Designing a minibinder for the archaeal RNA polymerase subunit Rpo4

A phenylalanine stands out on the helical surface of Rpo4, a subunit of archaeal DNA-directed RNA polymerase. The second and third helices of a 77-residue minibinder both lie against its ring.

The target sequence is: MNPQIISEEAVSIYNMSKELKKIKKRDGELNIRTKKLEEYLNSFLNLKQEQAEELEKELVKLDVPRLKEMYIKKIIDLMPSTSDELKLILNAYPITVSKKNLDKIVSVLKKYIPKETN

The starting binder is: GEIDPKEMLEIAEELVEKLENTEDEDEWDELLAELYKIVKIIQKILKENGPDTELRFAFLFAKILFLEAIQKYIIKQ

Here is the predicted structure of the unmutated complex.
Amino acid sequence: MNPQIISEEAVSIYNMSKELKKIKKRDGELNIRTKKLEEYLNSFLNLKQEQAEELEKELVKLDVPRLKEMYIKKIIDLMPSTSDELKLILNAYPITVSKKNLDKIVSVLKKYIPKETN
Amino acid sequence: GEIDPKEMLEIAEELVEKLENTEDEDEWDELLAELYKIVKIIQKILKENGPDTELRFAFLFAKILFLEAIQKYIIKQ
Repeated sequence: MNPQIISEEAVSIYNMSKELKKIKKRDGELNIRTKKLEEYLNSFLNLKQEQAEELEKELVKLDVPRLKEMYIKKIIDLMPSTSDELKLILNAYPITVSKKNLDKIVSVLKKYIPKETN
Repeated sequence: GEIDPKEMLEIAEELVEKLENTEDEDEWDELLAELYKIVKIIQKILKENGPDTELRFAFLFAKILFLEAIQKYIIKQ
């Protein structure tokens, strides 16, 4: 299984949702297919837009070497709960992140993960 | 469960291959709906069984496949 790098220009779930809202405002209504896609995206939103933007800023502030903005957006889309899961996500990209930095990223993510059950 | 996470992920990969090769919009809609069902089934099993590393990896990868299919479509709009 080889996830492919689609584009260096990152499109996150939150950005795709905003794009669909712009189309809806421009056209008055989404067509049947894009309305269905909006429903799909909404089912996977973990964070409100403001929380996702704050989380992105925190991850950028860690200044992890070679961790590009597009990778950070993908991390936020998927919200891995462990360093092993994060490593799996990042293995799709041509970067290597130390265990220490993986742990730092996960620690920041845990601030935004619900603690309702464990 | 009765369904192995590796088997579910193989089904998801087959669906993505069909999505990439189809030019029929109605078929694309149906294939995407099936991929969505796979992701939601894995998610439900995770909620019912609690943390399981292999299931969690299967969920993350299936979710990546699903979202990338949507992203490719939206970019063209």

That ring is target Phe44. With target Leu37, Tyr40 and Leu78 it forms a largely nonpolar surface, flanked by target Arg33 and Glu85, which make salt bridges to the binder. All structures here are models, and every effect on binding is a computed estimate that no experiment has checked. Each trial modifies the running best, initially the starting binder, and residues belong to the binder unless assigned to the target.

Trial 1. Tyr36→His/Gln71→Ala/Tyr73→Phe alters both helices. Tyr36 lies against target Tyr40 and Phe44 and hydrogen-bonds to target Ser43, Gln71 meets target Val11 and Met16, and Tyr73 meets target Arg33 and Leu37. The combination is predicted to weaken binding. The smaller side chains keep most of these partners and the hydrogen bond, while Trp28 leaves target Arg33. Looser packing may be responsible, but no single swap can be blamed.

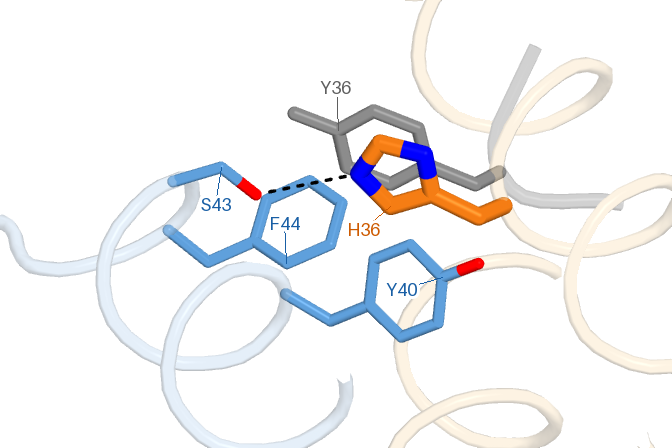
Tyr36→His beside target Tyr40, Ser43 and Phe44, with the old side chain gray, the new one orange and target residues blue. Only one of the repeated predictions is pictured each time, with dashes for its possible hydrogen bonds; only those that persist from model to model count as bonds in the text.

Trial 2. Phe66→Tyr adds a hydroxyl to a ring resting against target Tyr40 and Phe44. The swap is predicted to be severely damaging. Tyr66 keeps both neighbors, but Ile70 loses target Tyr40. This aromatic cluster probably has little room for an extra polar atom, which is costly to bury without a hydrogen-bond partner.

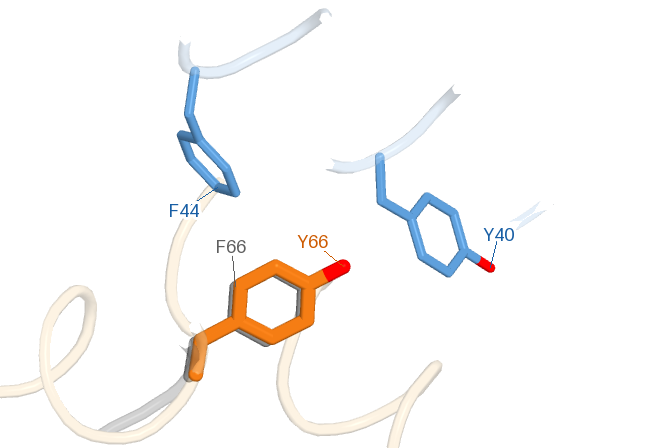
Phe66→Tyr with target Tyr40 and Phe44.

Trial 3. Leu67→Phe enlarges a helix 3 side chain that touches target Ile13. The design is predicted to bind better and becomes the running best. Phe67 retains that contact and reaches target Phe44 and Asp77. The broad ring likely fills space that leucine leaves open, outweighing packing lost elsewhere at target Tyr40 and Ser43.

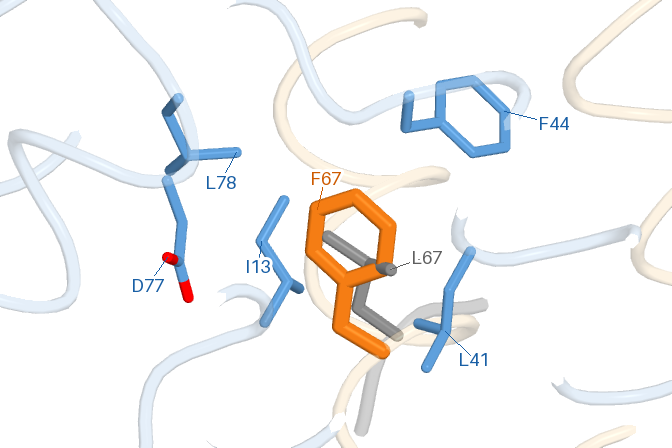
Leu67→Phe among target Ile13, Leu41, Phe44, Asp77 and Leu78.

Trial 4. Tyr36→His/Leu60→Ile/Tyr73→Phe revisits the tyrosines facing target Tyr40 and Phe44 and target Arg33 and Leu37, and changes a leucine beside target Glu85. The calculation strongly disfavors the set. Ile60 adds target Ile89 and His36 hydrogen-bonds to target Ser43, but Phe73 loses target Leu37 and Trp28 parts from target Arg33 and Leu37. The losses at that end of the site may outweigh the gains.

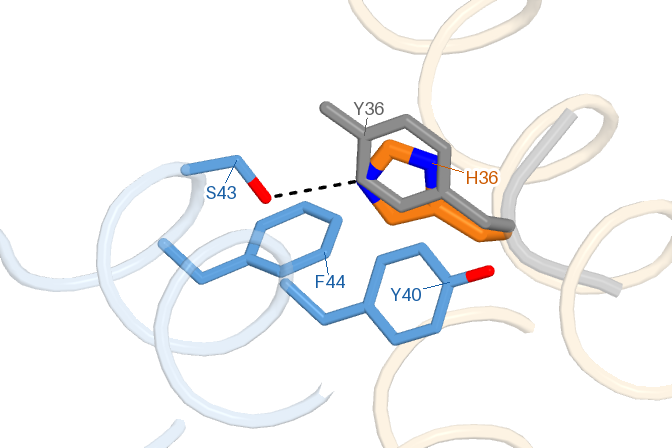
Tyr36→His near target Tyr40, Ser43 and Phe44.

Trial 5. Ala33→Leu extends a helix 2 residue that only grazes target Tyr40. It is predicted to be tolerated, with essentially no change, and is not carried forward. Leu33 now rests against that ring, so an added contact need not bring a benefit.

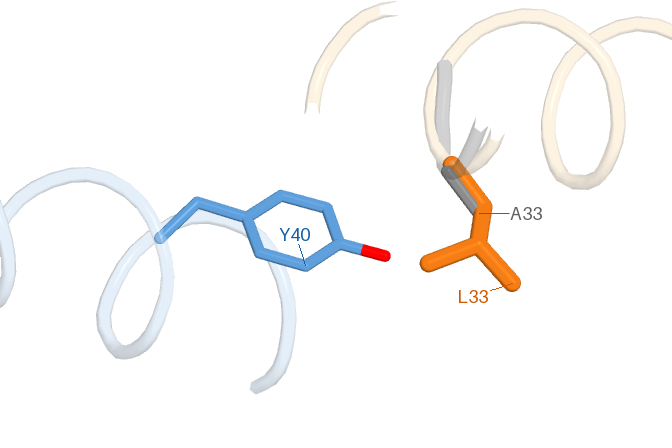
Ala33→Leu beside target Tyr40.

Trial 6. In Trp28→Phe/Leu60→Phe/Phe61→Leu, the tryptophan starts against target Arg33 and Leu37, the leucine against target Glu85 and the phenylalanine against target Leu88. These swaps are expected to reduce affinity. Phe60 spreads onto target Leu78, Pro80 and Ile89, but Phe28 misses target Leu37 and Leu61 finds no lasting partner. Shrinking two side chains may cost more than enlarging the third repays.

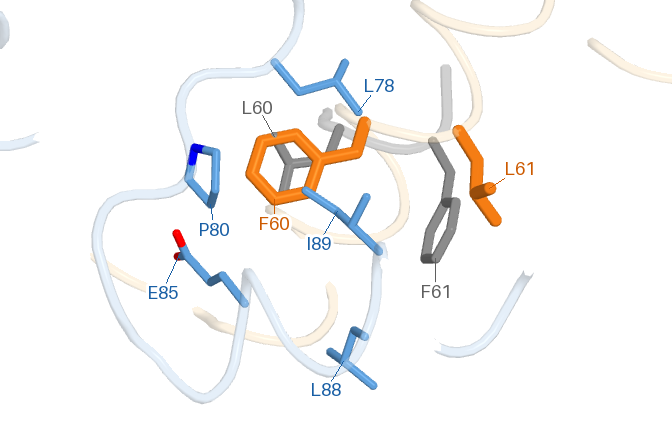
Leu60→Phe/Phe61→Leu with target Leu78, Pro80, Glu85, Leu88 and Ile89.

Trial 7. Gln71→Tyr puts a ring where a flexible amide side chain meets target Val11 and Met16. The variant is predicted to bind worse. Tyr71 has the same partners, so the contacts leave the result unexplained.

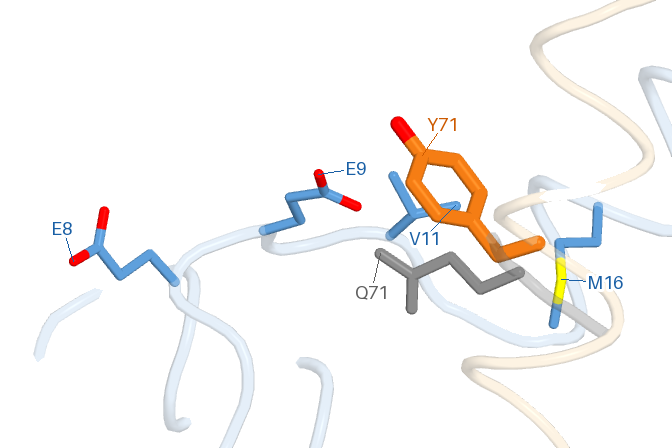
Gln71→Tyr near target Glu8, Glu9, Val11 and Met16.

Trial 8. Asp29→Asn/Leu32→Ile/Ala33→Ser changes helix 2, where Asp29 forms a salt bridge with target Arg33, Leu32 leans on target Tyr40 and Ala33 brushes the same ring. Binding is predicted to weaken. Asn29 hardly reaches the arginine, Ile32 moves to target Leu37 and Ser33 stays marginal. Losing the charge pair is a plausible cause, though it is not tested alone.

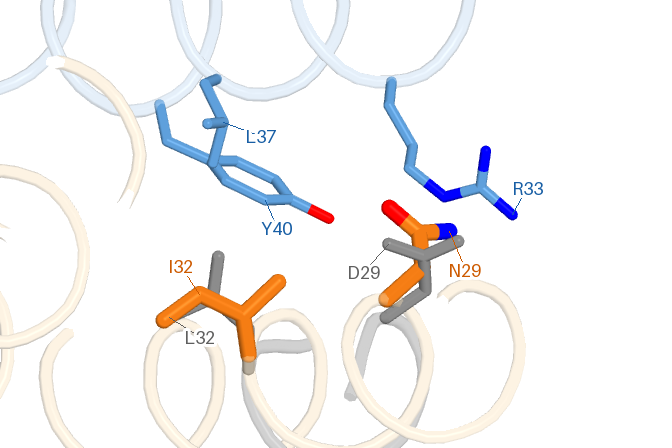
Asp29→Asn/Leu32→Ile with target Arg33, Leu37 and Tyr40.

Trial 9. Lys63→Tyr replaces a lysine lying along target Phe44 and Leu78. This swap is disfavored by the calculation. Tyr63 touches target Ile13 and Leu78 and hydrogen-bonds to target Asp77, but the binder shifts, and Phe57, Leu60 and Phe61 lose packing around target Glu85 and Leu88. The rigid ring seems to win local contacts at its neighbors' expense.

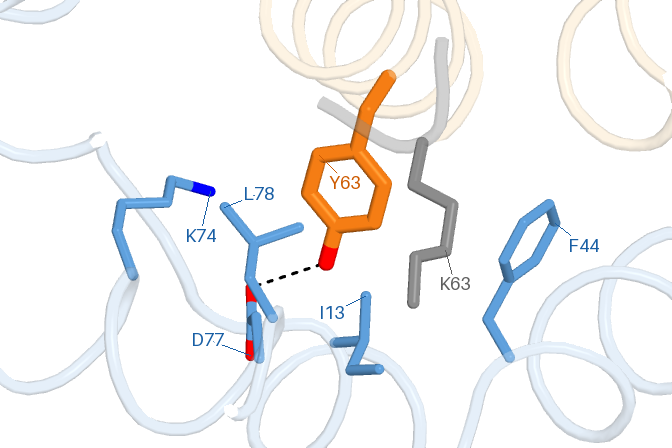
Lys63→Tyr among target Ile13, Phe44, Lys74, Asp77 and Leu78.

Trial 10. Lys63→Trp tries a larger ring in place of the same lysine, between target Phe44 and Leu78. It is predicted to be damaging. Trp63 keeps both and adds target Ile13 and Asp77, while Leu60, Phe61 and Ile64 lose contacts. Together, the two aromatic swaps suggest that a slender, flexible side chain lets helix 3 settle more closely.

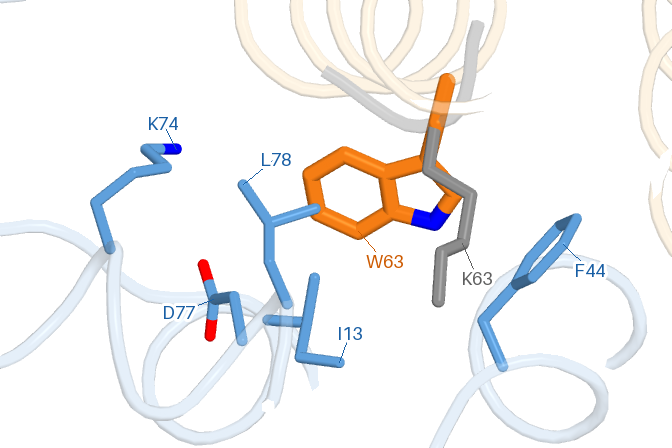
Lys63→Trp among target Ile13, Phe44, Lys74, Asp77 and Leu78.

Trial 11. Phe67→Tyr modifies the ring that meets target Ile13, Phe44 and Asp77. The change is expected to reduce affinity. Those contacts persist and offer no explanation, although partly burying the hydroxyl could carry a penalty.

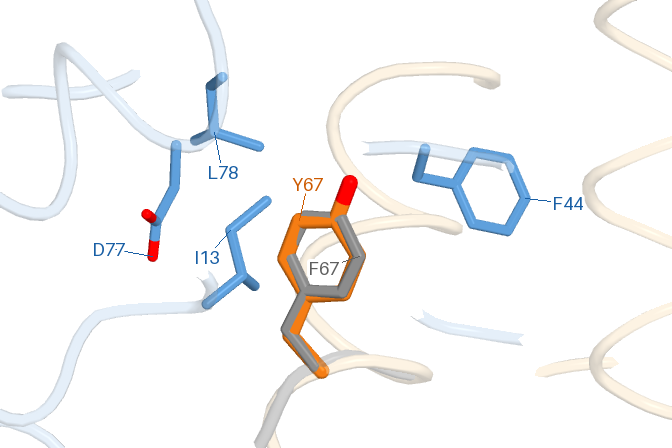
Phe67→Tyr with target Ile13, Phe44, Asp77 and Leu78.

Trial 12. Tyr36→His now comes alone, at the position covering target Tyr40 and Phe44. The design is predicted to bind worse. His36 touches both rings, but being smaller and more polar it probably covers them less well. This swap may therefore contribute to the outcomes of trials 1 and 4.

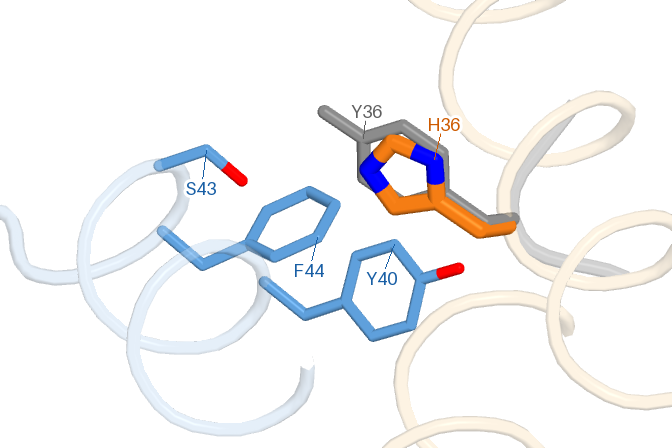
Tyr36→His facing target Tyr40, Ser43 and Phe44.

Trial 13. Asp29→Tyr/Leu60→Val/Phe61→Ile replaces the aspartate paired with target Arg33 and the residues touching target Glu85 and Leu88. The calculation disfavors the combination. Tyr29 lies against target Arg33 and Leu37, Val60 adds target Leu88 and Ile89, and Ile61 keeps its partner. Asp26 takes up a salt bridge to the arginine, but Trp28 and Tyr73 lose contact with it, a rearrangement that may explain the setback.

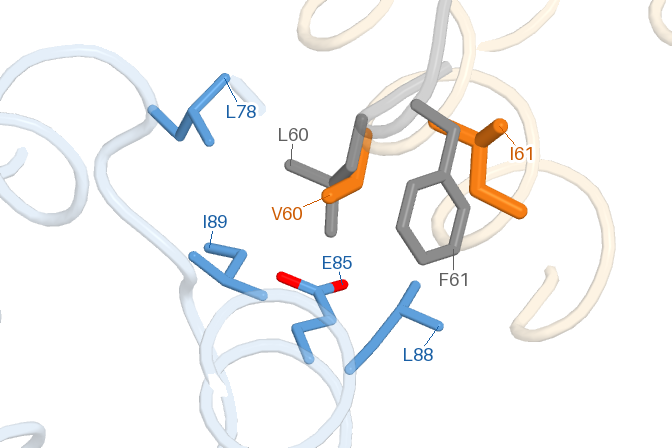
Leu60→Val/Phe61→Ile with target Leu78, Glu85, Leu88 and Ile89.

Trial 14. Ile75→Tyr changes a residue near the end of helix 3 that just skims target Val11. The swap is predicted to strengthen binding and joins Phe67 in the running best. Tyr75 lies against target Val11 and Glu19, so its longer side chain probably spans a gap that isoleucine cannot.

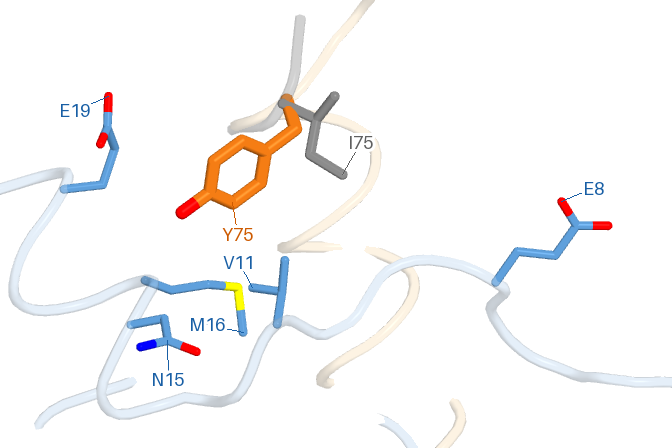
Ile75→Tyr near target Glu8, Val11, Asn15, Met16 and Glu19.

Trial 15. Tyr36→Trp/Phe66→Trp/Ile70→Val enlarges two rings facing target Tyr40 and Phe44 and shortens an isoleucine touching target Met16, Leu37 and Leu41. The variant is predicted to bind far worse. Trp66 gains target Leu41, but Val70 loses target Met16, and Leu32, Phe57 and Phe67 also give up contacts. Crowding of the aromatic cluster would agree with trial 2, though the swaps cannot be separated.

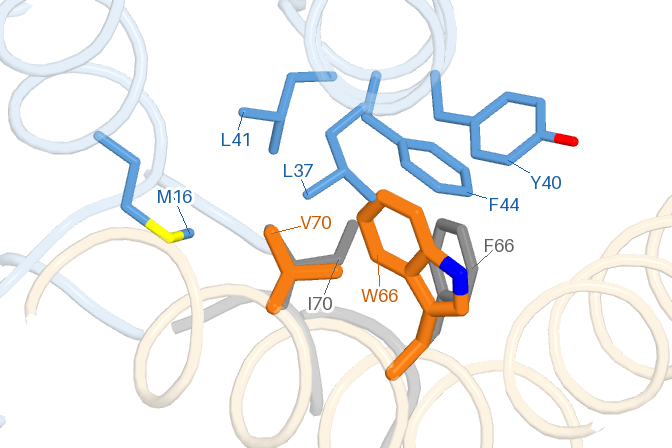
Phe66→Trp/Ile70→Val among target Met16, Leu37, Tyr40, Leu41 and Phe44.

Trial 16. In Thr53→Gln/Ile64→Ser/Ile74→Tyr, Thr53 begins with no stable partner, Ile64 touches target Leu78, and Ile74 touches target Met16, Glu19 and Leu20. The set is predicted to be advantageous, and all three swaps enter the running best. Tyr74 occupies a different patch, formed by target Arg33, Lys36, Leu37 and Tyr40, where Trp28 and Leu32 lose their contacts. Ser64 keeps target Leu78 and hydrogen-bonds to target Lys74, while Gln53 merely brushes target Asp84. The ring's packing and the new polar contact may both help, but neither is isolated.

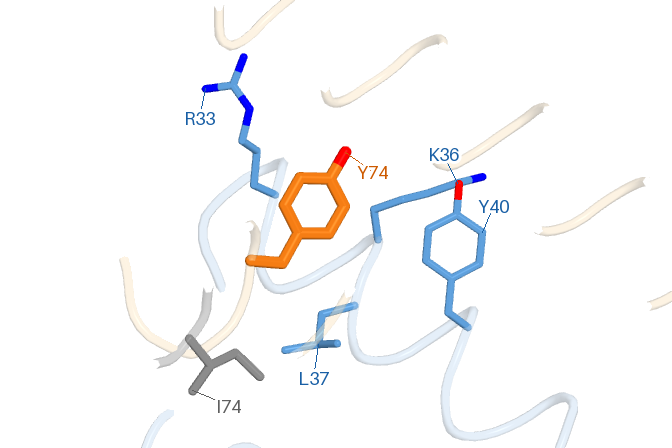
Ile74→Tyr with target Arg33, Lys36, Leu37 and Tyr40, the old binder superimposed on the new pose.

Trial 17. Gln77→Asn shortens the binder's C-terminal residue, which has no persistent contact with the target. The swap is predicted to be neutral and is not kept. Asn77 likewise finds no steady partner, presumably the reason it matters so little.

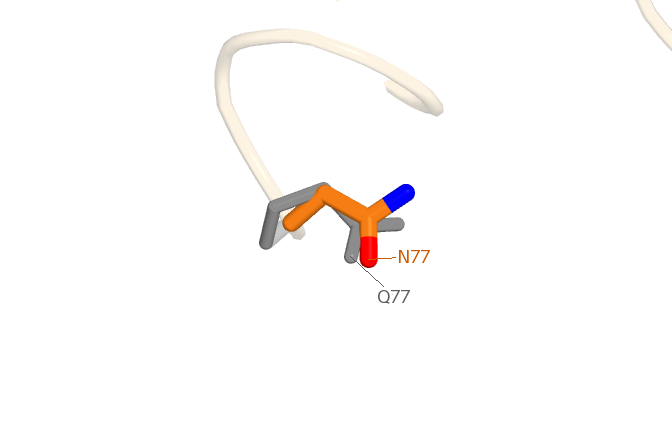
Gln77→Asn, with no target residue near enough to draw.

The overall best design comes from trial 16. It carries Thr53→Gln/Ile64→Ser/Leu67→Phe/Ile74→Tyr/Ile75→Tyr and is predicted to bind far better than the start, through a confidently modeled interface.

Its sequence is: GEIDPKEMLEIAEELVEKLENTEDEDEWDELLAELYKIVKIIQKILKENGPDQELRFAFLFAKSLFFEAIQKYYYKQ

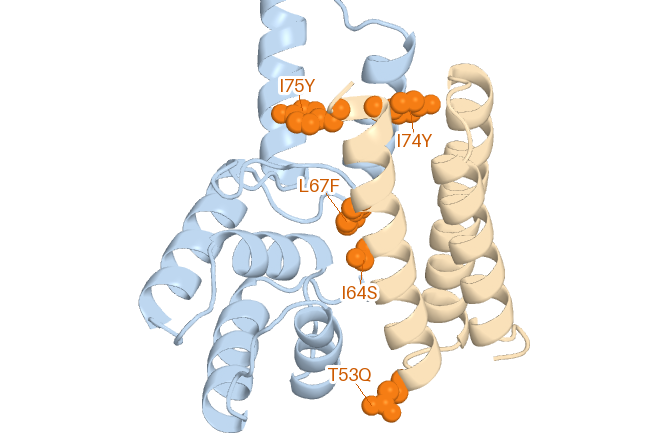
The final complex, with the target pale blue, the binder pale orange and side chains that differ from the start as orange spheres.

Against Rpo4, the predictions favor a closely fitted aromatic center: Tyr36 and Phe66 on target Tyr40 and Phe44, Phe67 reaching target Ile13 and Leu78, and aliphatic Ile70 alongside. They also favor a long aromatic side chain at position 75, against target Val11 and Glu19. Tyr74 over target Leu37 and Tyr40, and a small polar Ser64 by target Lys74, are supported only as part of a group. In the final model, complementary charges surround this center, with Glu25, Asp26 and Asp29 at target Arg33, Glu68 at target Lys74 and Arg56 at target Glu85, next to the nonpolar Phe57 and Leu60.

The calculations argue against adding a hydroxyl at position 66 or 67, placing histidine at 36, or trading the flexible Lys63 or Gln71 for the rings tried here. Extra bulk is favored where it appears to close a gap while leaving the rest of the helix seated.